Mutating a nanobody against an M1 family aminopeptidase

The target is an M1 family aminopeptidase from Micrococcaceae.

Target sequence: MWLNEGWATYVEWLWAEHQGKATVAKQFTETVAELDGKNLWALDISNPGRDNLFAEQVYRRGAATLHALRARIGDAAFFAGAAEWLDRYANSSATTGDFEAVMEEASGQQLDAFFNDWLRKGDRPAMP

Starting nanobody, numbered sequentially along the chain: QVQLVESGGGLVQAGGSLRLSCAASGRTRNILLMGWFRQAPGKERESVAAITWSGDRTHYADSVKGRFTISRDNSKNTVYLQMNSLKPEDTAVYYCAALVLDLNNGFILYDYWGQGTQVTVSS

Computed backbone of the complex, before any changes:
Amino acid sequence: MWLNEGWATYVEWLWAEHQGKATVAKQFTETVAELDGKNLWALDISNPGRDNLFAEQVYRRGAATLHALRARIGDAAFFAGAAEWLDRYANSSATTGDFEAVMEEASGQQLDAFFNDWLRKGDRPAMP
Amino acid sequence: QVQLVESGGGLVQAGGSLRLSCAASGRTRNILLMGWFRQAPGKERESVAAITWSGDRTHYADSVKGRFTISRDNSKNTVYLQMNSLKPEDTAVYYCAALVLDLNNGFILYDYWGQGTQVTVSS
């Protein structure tokens, strides 16, 4: 599940940065380089199927997607939407569509193309 | 605000075990991650272990891997540090910390800390 595991991975990046260790920007850059080097943008991580051979890379791609979203909509909207998503779906599984709706509400932006590019399109997305 | 209260420290012989607890109270819905740090006299505070609030991910310092286990009680807003095969080098004040998303001040990340609990491992 890209969203739950991507979020957990992104929280780990935030924690490391808060402690004065690796920055989120550095973790993002390294993740993109790994995905480029392994040619892993072709995976549809919104629906990964049965194979978990690249599960860690799917999780890191999920975290990279969240960081790119933060860059797209700004810190205030991103963290407000994250807080609302965590509160609204605390005891349930949220779909990609549920998360997208929360982030669109928080930011006032349409994000359909963003999530398509980062999760499923099969090409390297435009970097923020 | 979030308040953190540690317990479970004490004196133990080398090779022994202790279990630390950290109870979180207040606005715990905004906790993203909790962790344990330690500081021995004359040394810098160092990270020991961390767990995401969902409980899905854990991290450990290399010096404690295989000996310490962090876990979360879903019903009590409490994290635990099970410390096995203790060594004199593990002697320190152990602090619980939480990374919190502060919605009241512009959605910034903030860390809260407990008071610390002493762990002493005798040889």

All structures and binding effects described here are computed predictions, not measurements.

Problem: The starting nanobody is the first reference. What does L99T, in its CDR3 loop, do?

Solution: It is predicted to destabilize the complex greatly. L99 rests against the target's L14, W15 and H18, whereas the mutant cannot be placed reliably. Threonine is shorter and more polar, so it probably covers this largely hydrophobic helix surface poorly.

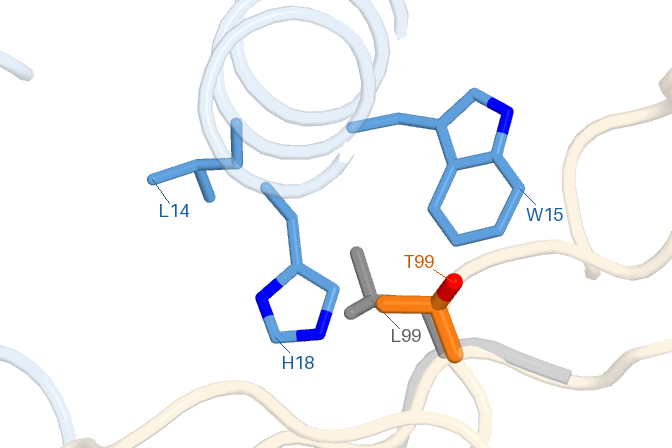
L99T overlaid on the reference pose near target L14, W15 and H18, with the old side chain gray, the new one orange and target residues blue. Dashes in these pictures mark polar contacts in a single prediction; a bond that most other predictions lack is treated as absent in the text.

Problem: How does R29T+F107N+D111Y, spanning CDR1 and CDR3, fare?

Solution: This mutant is expected to hurt binding. In the reference, R29 forms a salt bridge with target D87, F107 touches A76 and A80, and D111 hydrogen-bonds to H18. Each mutation changes that chemistry, but their effects cannot be separated, and the mutant's pose is uncertain.

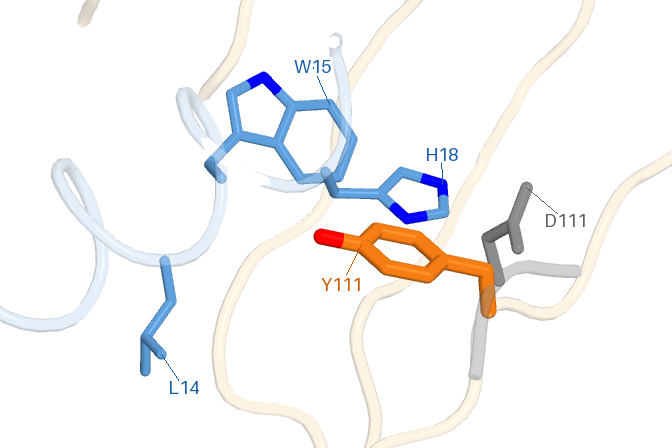
D111Y beside target L14, W15 and H18.

Problem: What follows from L99K?

Solution: Strong destabilization is predicted, with no dependable pose. Lysine has the length that threonine lacks, but putting its charge against target L14 and W15 is probably costly.

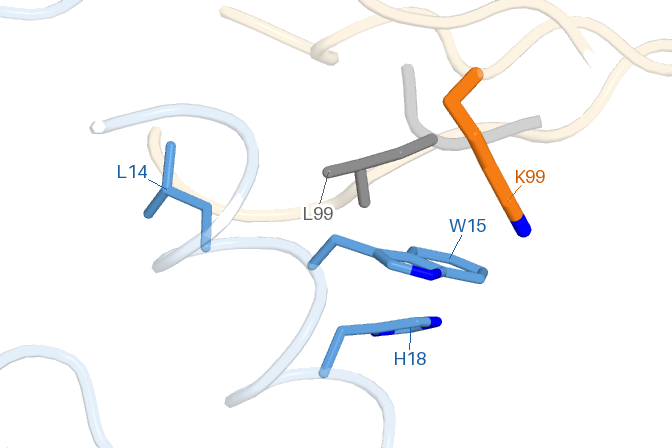
L99K beside target L14, W15 and H18.

Problem: Does L33W, in CDR1, help or hurt?

Solution: It is expected to hurt badly. L33 lies against target V11 and W15, and the mutant has no clear binding position. The much larger indole ring may not fit the space that leucine fills.

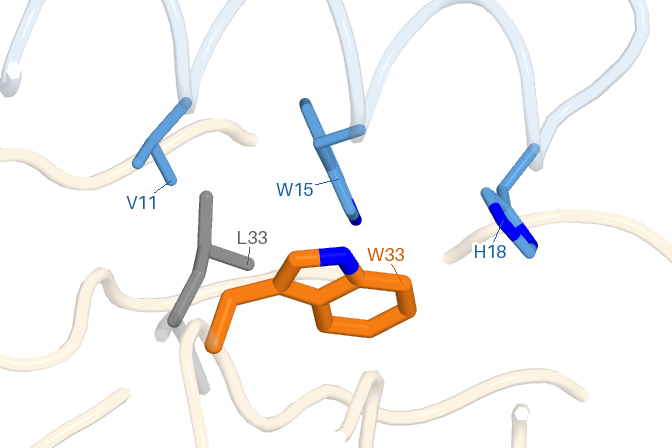
L33W near target V11, W15 and H18.

Problem: What about L32S+R57L+L99M, which alters every CDR?

Solution: The complex is predicted to be far less stable, and no trustworthy pose emerges. R57 in CDR2 forms salt bridges with target E5 and E12 and hydrogen-bonds to T9 and the E5 backbone, none of which a leucine side chain can do. Serine also removes the hydrophobic bulk that L32 sets against V11, and methionine changes the shape facing W15. Any of these could contribute.

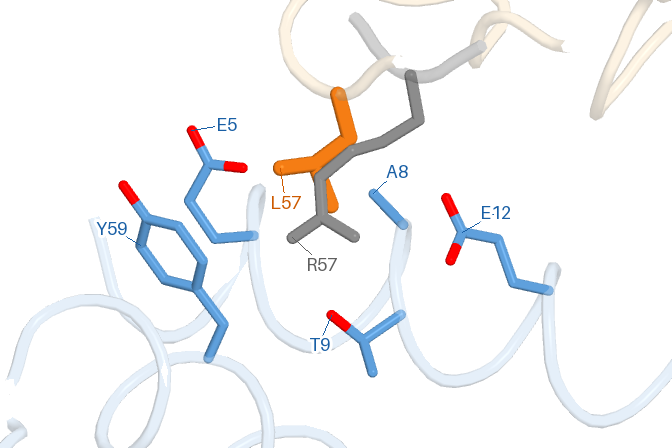
R57L among target E5, A8, T9, E12 and Y59.

Problem: What does T52I do in CDR2?

Solution: It is predicted to stabilize the complex, and this mutant becomes the reference. T52 only grazes target A8 and E12, while isoleucine settles against A8 and V11, plausibly a better match for their nonpolar side chains. Binder D56 also no longer sits close to the like-charged target E5.

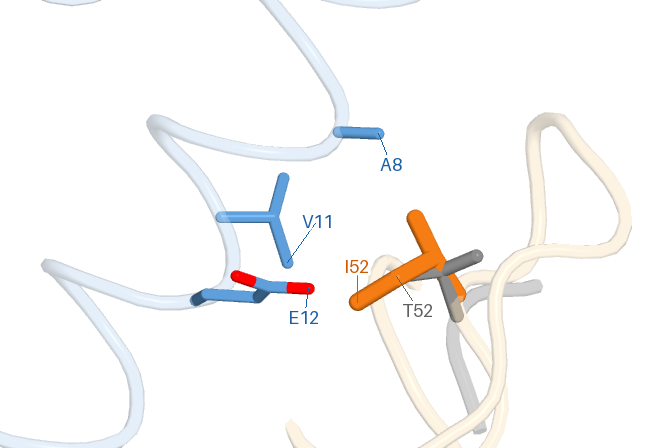
T52I near target A8, V11 and E12.

Problem: How does R29N compare with this reference?

Solution: Predicted binding is essentially unchanged, and R29 stays. The salt bridge to target D87 disappears and asparagine finds no lasting contact, which suggests that the bridge contributes little.

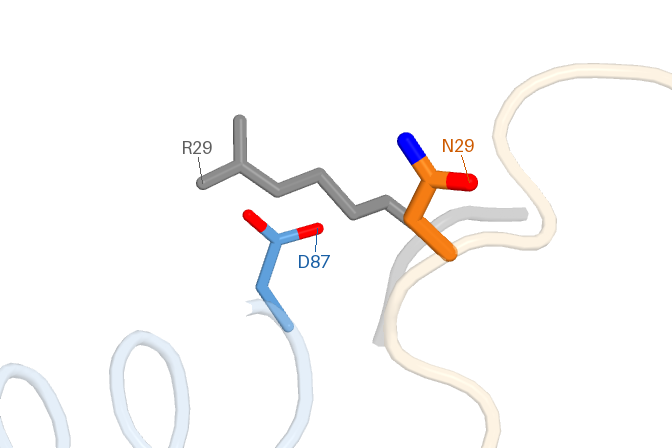
R29N beside target D87.

Problem: What is the effect of L32F in CDR1?

Solution: It is predicted to destabilize the complex severely. Leucine touches target V11, and phenylalanine reaches L14 and L86 as well. The added contacts do not explain the loss, though the ring may crowd the site.

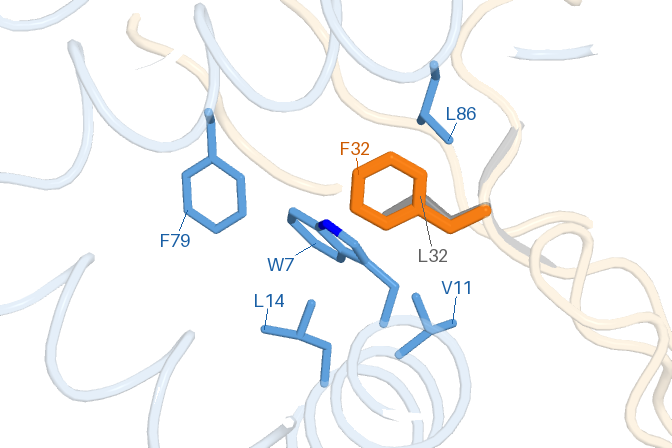
L32F among target W7, V11, L14, F79 and L86.

Problem: Does I108Y, in CDR3, help or hurt?

Solution: It is expected to help and is carried forward. I108 has no consistent partner, whereas tyrosine lies against target D75, A76 and F79, apparently extending the interface along that helix. Its neighbours adjust too: binder L101 gains contact with A83 and L109 with F79, while F107 leaves A76 and F79.

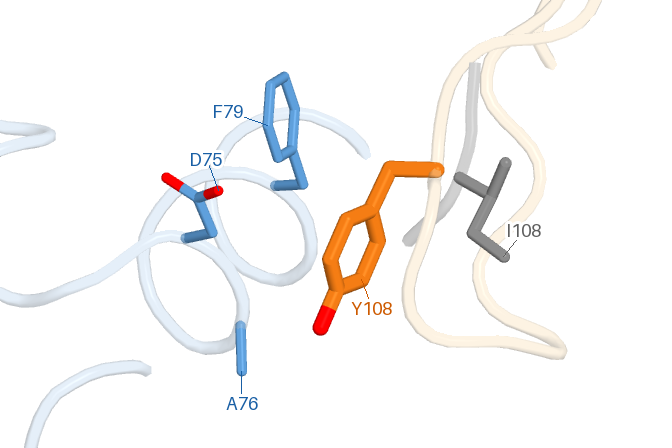
I108Y with target D75, A76 and F79.

Problem: How does S54L+L99F+F107D fare?

Solution: Together these mutations are predicted to stabilize the complex, and all join the reference. In CDR2, S54 scarcely reaches target W7 and L86, but leucine nestles against N4, W7 and W85. F99 covers L14 in addition to the W15 and H18 that L99 touches in the preceding reference, and binder N30 gains contact with L86. Position 107 has no steady partner before or after. Broader hydrophobic packing is a likely cause, although no single mutation can be credited.

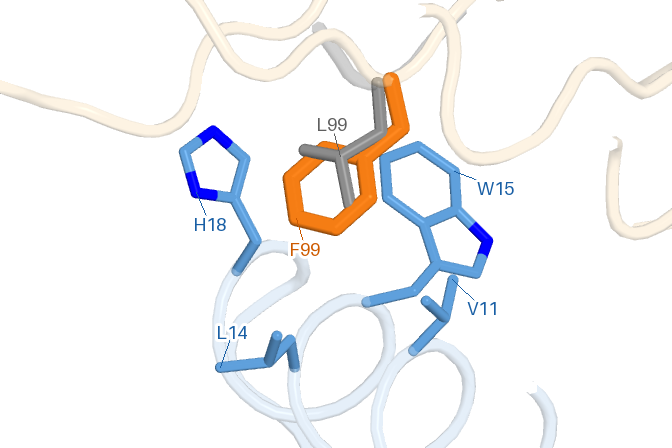
L99F near target V11, L14, W15 and H18.

Problem: What happens with L32V?

Solution: A less stable complex is predicted. Valine still touches target V11, but contacts shift elsewhere: binder N30 loses L86, F99 loses L14 and L101 loses A82, despite gains such as L101 with W7. Since both smaller and larger residues fare worse, leucine's size seems to suit position 32.

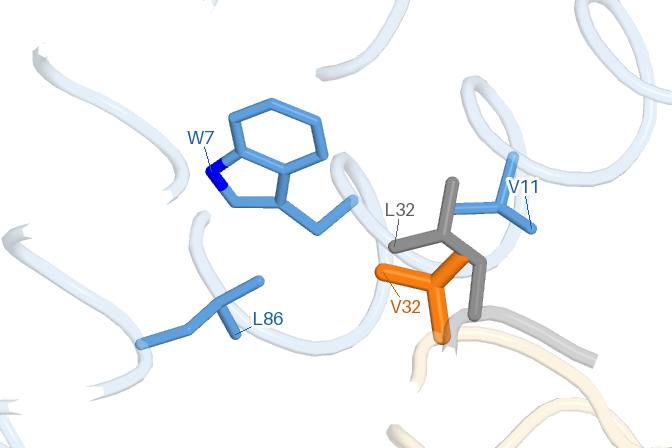
L32V near target W7, V11 and L86.

Problem: What does R29K+L33I+Y108R do?

Solution: The combination is expected to hurt. K29 preserves the salt bridge to target D87, and I33 keeps W15 while adding V11. R108, however, gives up the tyrosine's contacts with D75, A76 and F79, and binder N30 loses L86. The loss at 108 is the likeliest cause, though it is not tested alone.

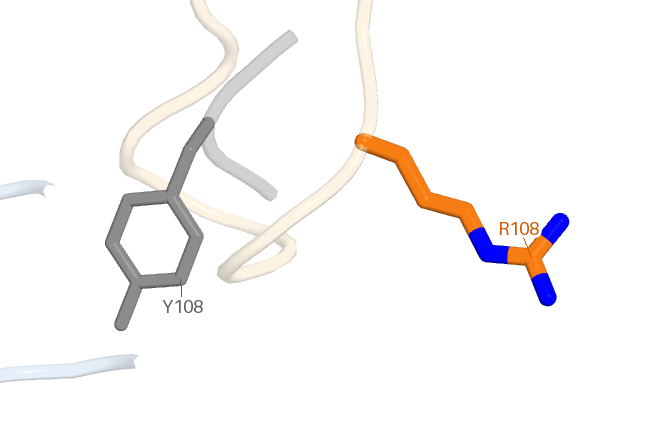
Y108R, with the reference binder overlaid on the mutant's pose.

Problem: How does I52V compare with the reference?

Solution: Little change in binding is expected, so I52 remains. Valine touches the same target residues, A8 and V11, suggesting that either branched hydrophobic side chain serves here.

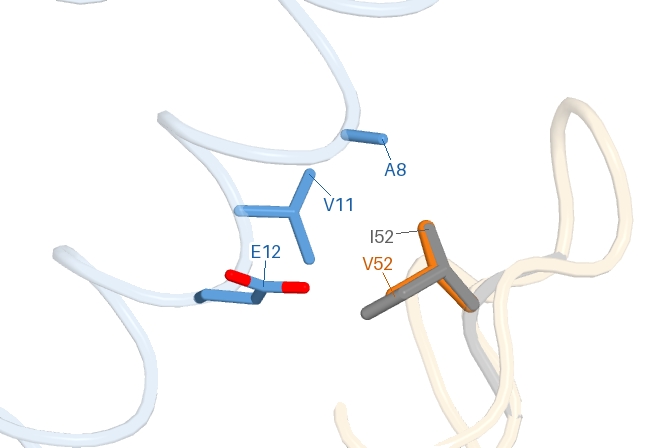
I52V near target A8, V11 and E12.

Problem: What is the effect of N30R+L101I+Y108L?

Solution: Predicted stability stays about level, and the reference is kept. Position 30 trades target L86 for A83 and a salt bridge with D87, while binder R29 exchanges its own bridge for a hydrogen bond to the D87 backbone. I101 retains F79, A82 and A83, and L108 keeps D75 and F79 but not A76. A ring may therefore be dispensable at 108, although gains and losses could be cancelling.

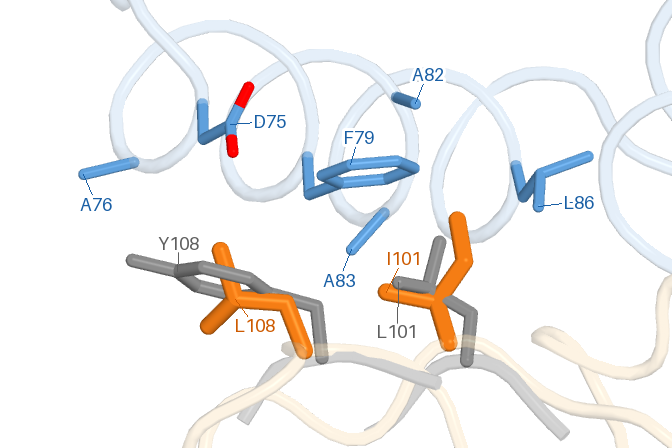
L101I+Y108L with target D75, A76, F79, A82, A83 and L86.

Problem: What follows from Y108F?

Solution: It is predicted to be roughly neutral, and Y108 is retained. Phenylalanine meets target D75, A76 and F79 just as tyrosine does, so the hydroxyl appears to add little.

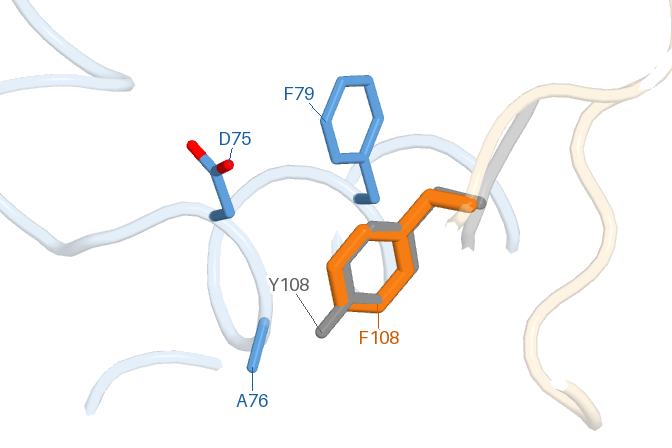
Y108F with target D75, A76 and F79.

Problem: Does L109H, in CDR3, help or hurt?

Solution: It is expected to hurt. Leucine lies against target L14 and F79, whereas histidine leaves both to touch and hydrogen-bond with H18. Binder N30 also loses L86, and D111 loses W15. The new polar bond probably fails to repay the lost hydrophobic packing.

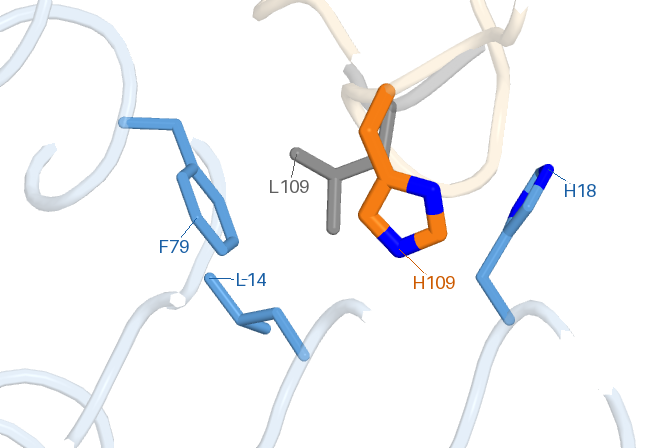
L109H near target L14, H18 and F79.

The best design overall carries T52I+S54L+L99F+F107D+I108Y. It is predicted to form a far more stable complex than the starting nanobody, with a confidently modelled interface.

Final sequence: QVQLVESGGGLVQAGGSLRLSCAASGRTRNILLMGWFRQAPGKERESVAAIIWLGDRTHYADSVKGRFTISRDNSKNTVYLQMNSLKPEDTAVYYCAAFVLDLNNGDYLYDYWGQGTQVTVSS

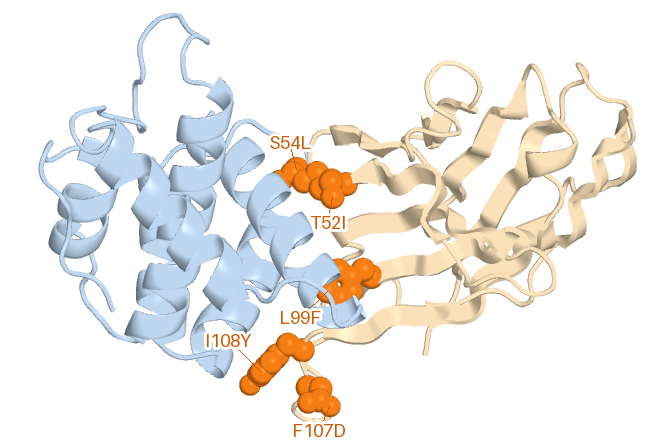
The final complex, with the target pale blue, the binder pale orange and side chains that differ from the start as orange spheres.

The predictions favor a binder that lays well-fitted hydrophobic side chains across the target's helices, from W7 to H18 and from D75 to L86. That means leucine at binder positions 32, 33 and 109, isoleucine or valine at 52, and tyrosine or phenylalanine at 108, where leucine may also serve. L54 and F99 are favored as part of a combined change, while L101 and L103 cover target F79 and A83.

Around this core, the favored models keep binder R57 facing target E5 and E12, H59 bonded to E12, and D111 bonded to H18, though none is tested alone. The salt bridge from R29 appears optional. The predictions argue against small polar or charged residues at 99, a change of size at 32, tryptophan at 33, histidine at 109 and, less certainly, arginine at 108.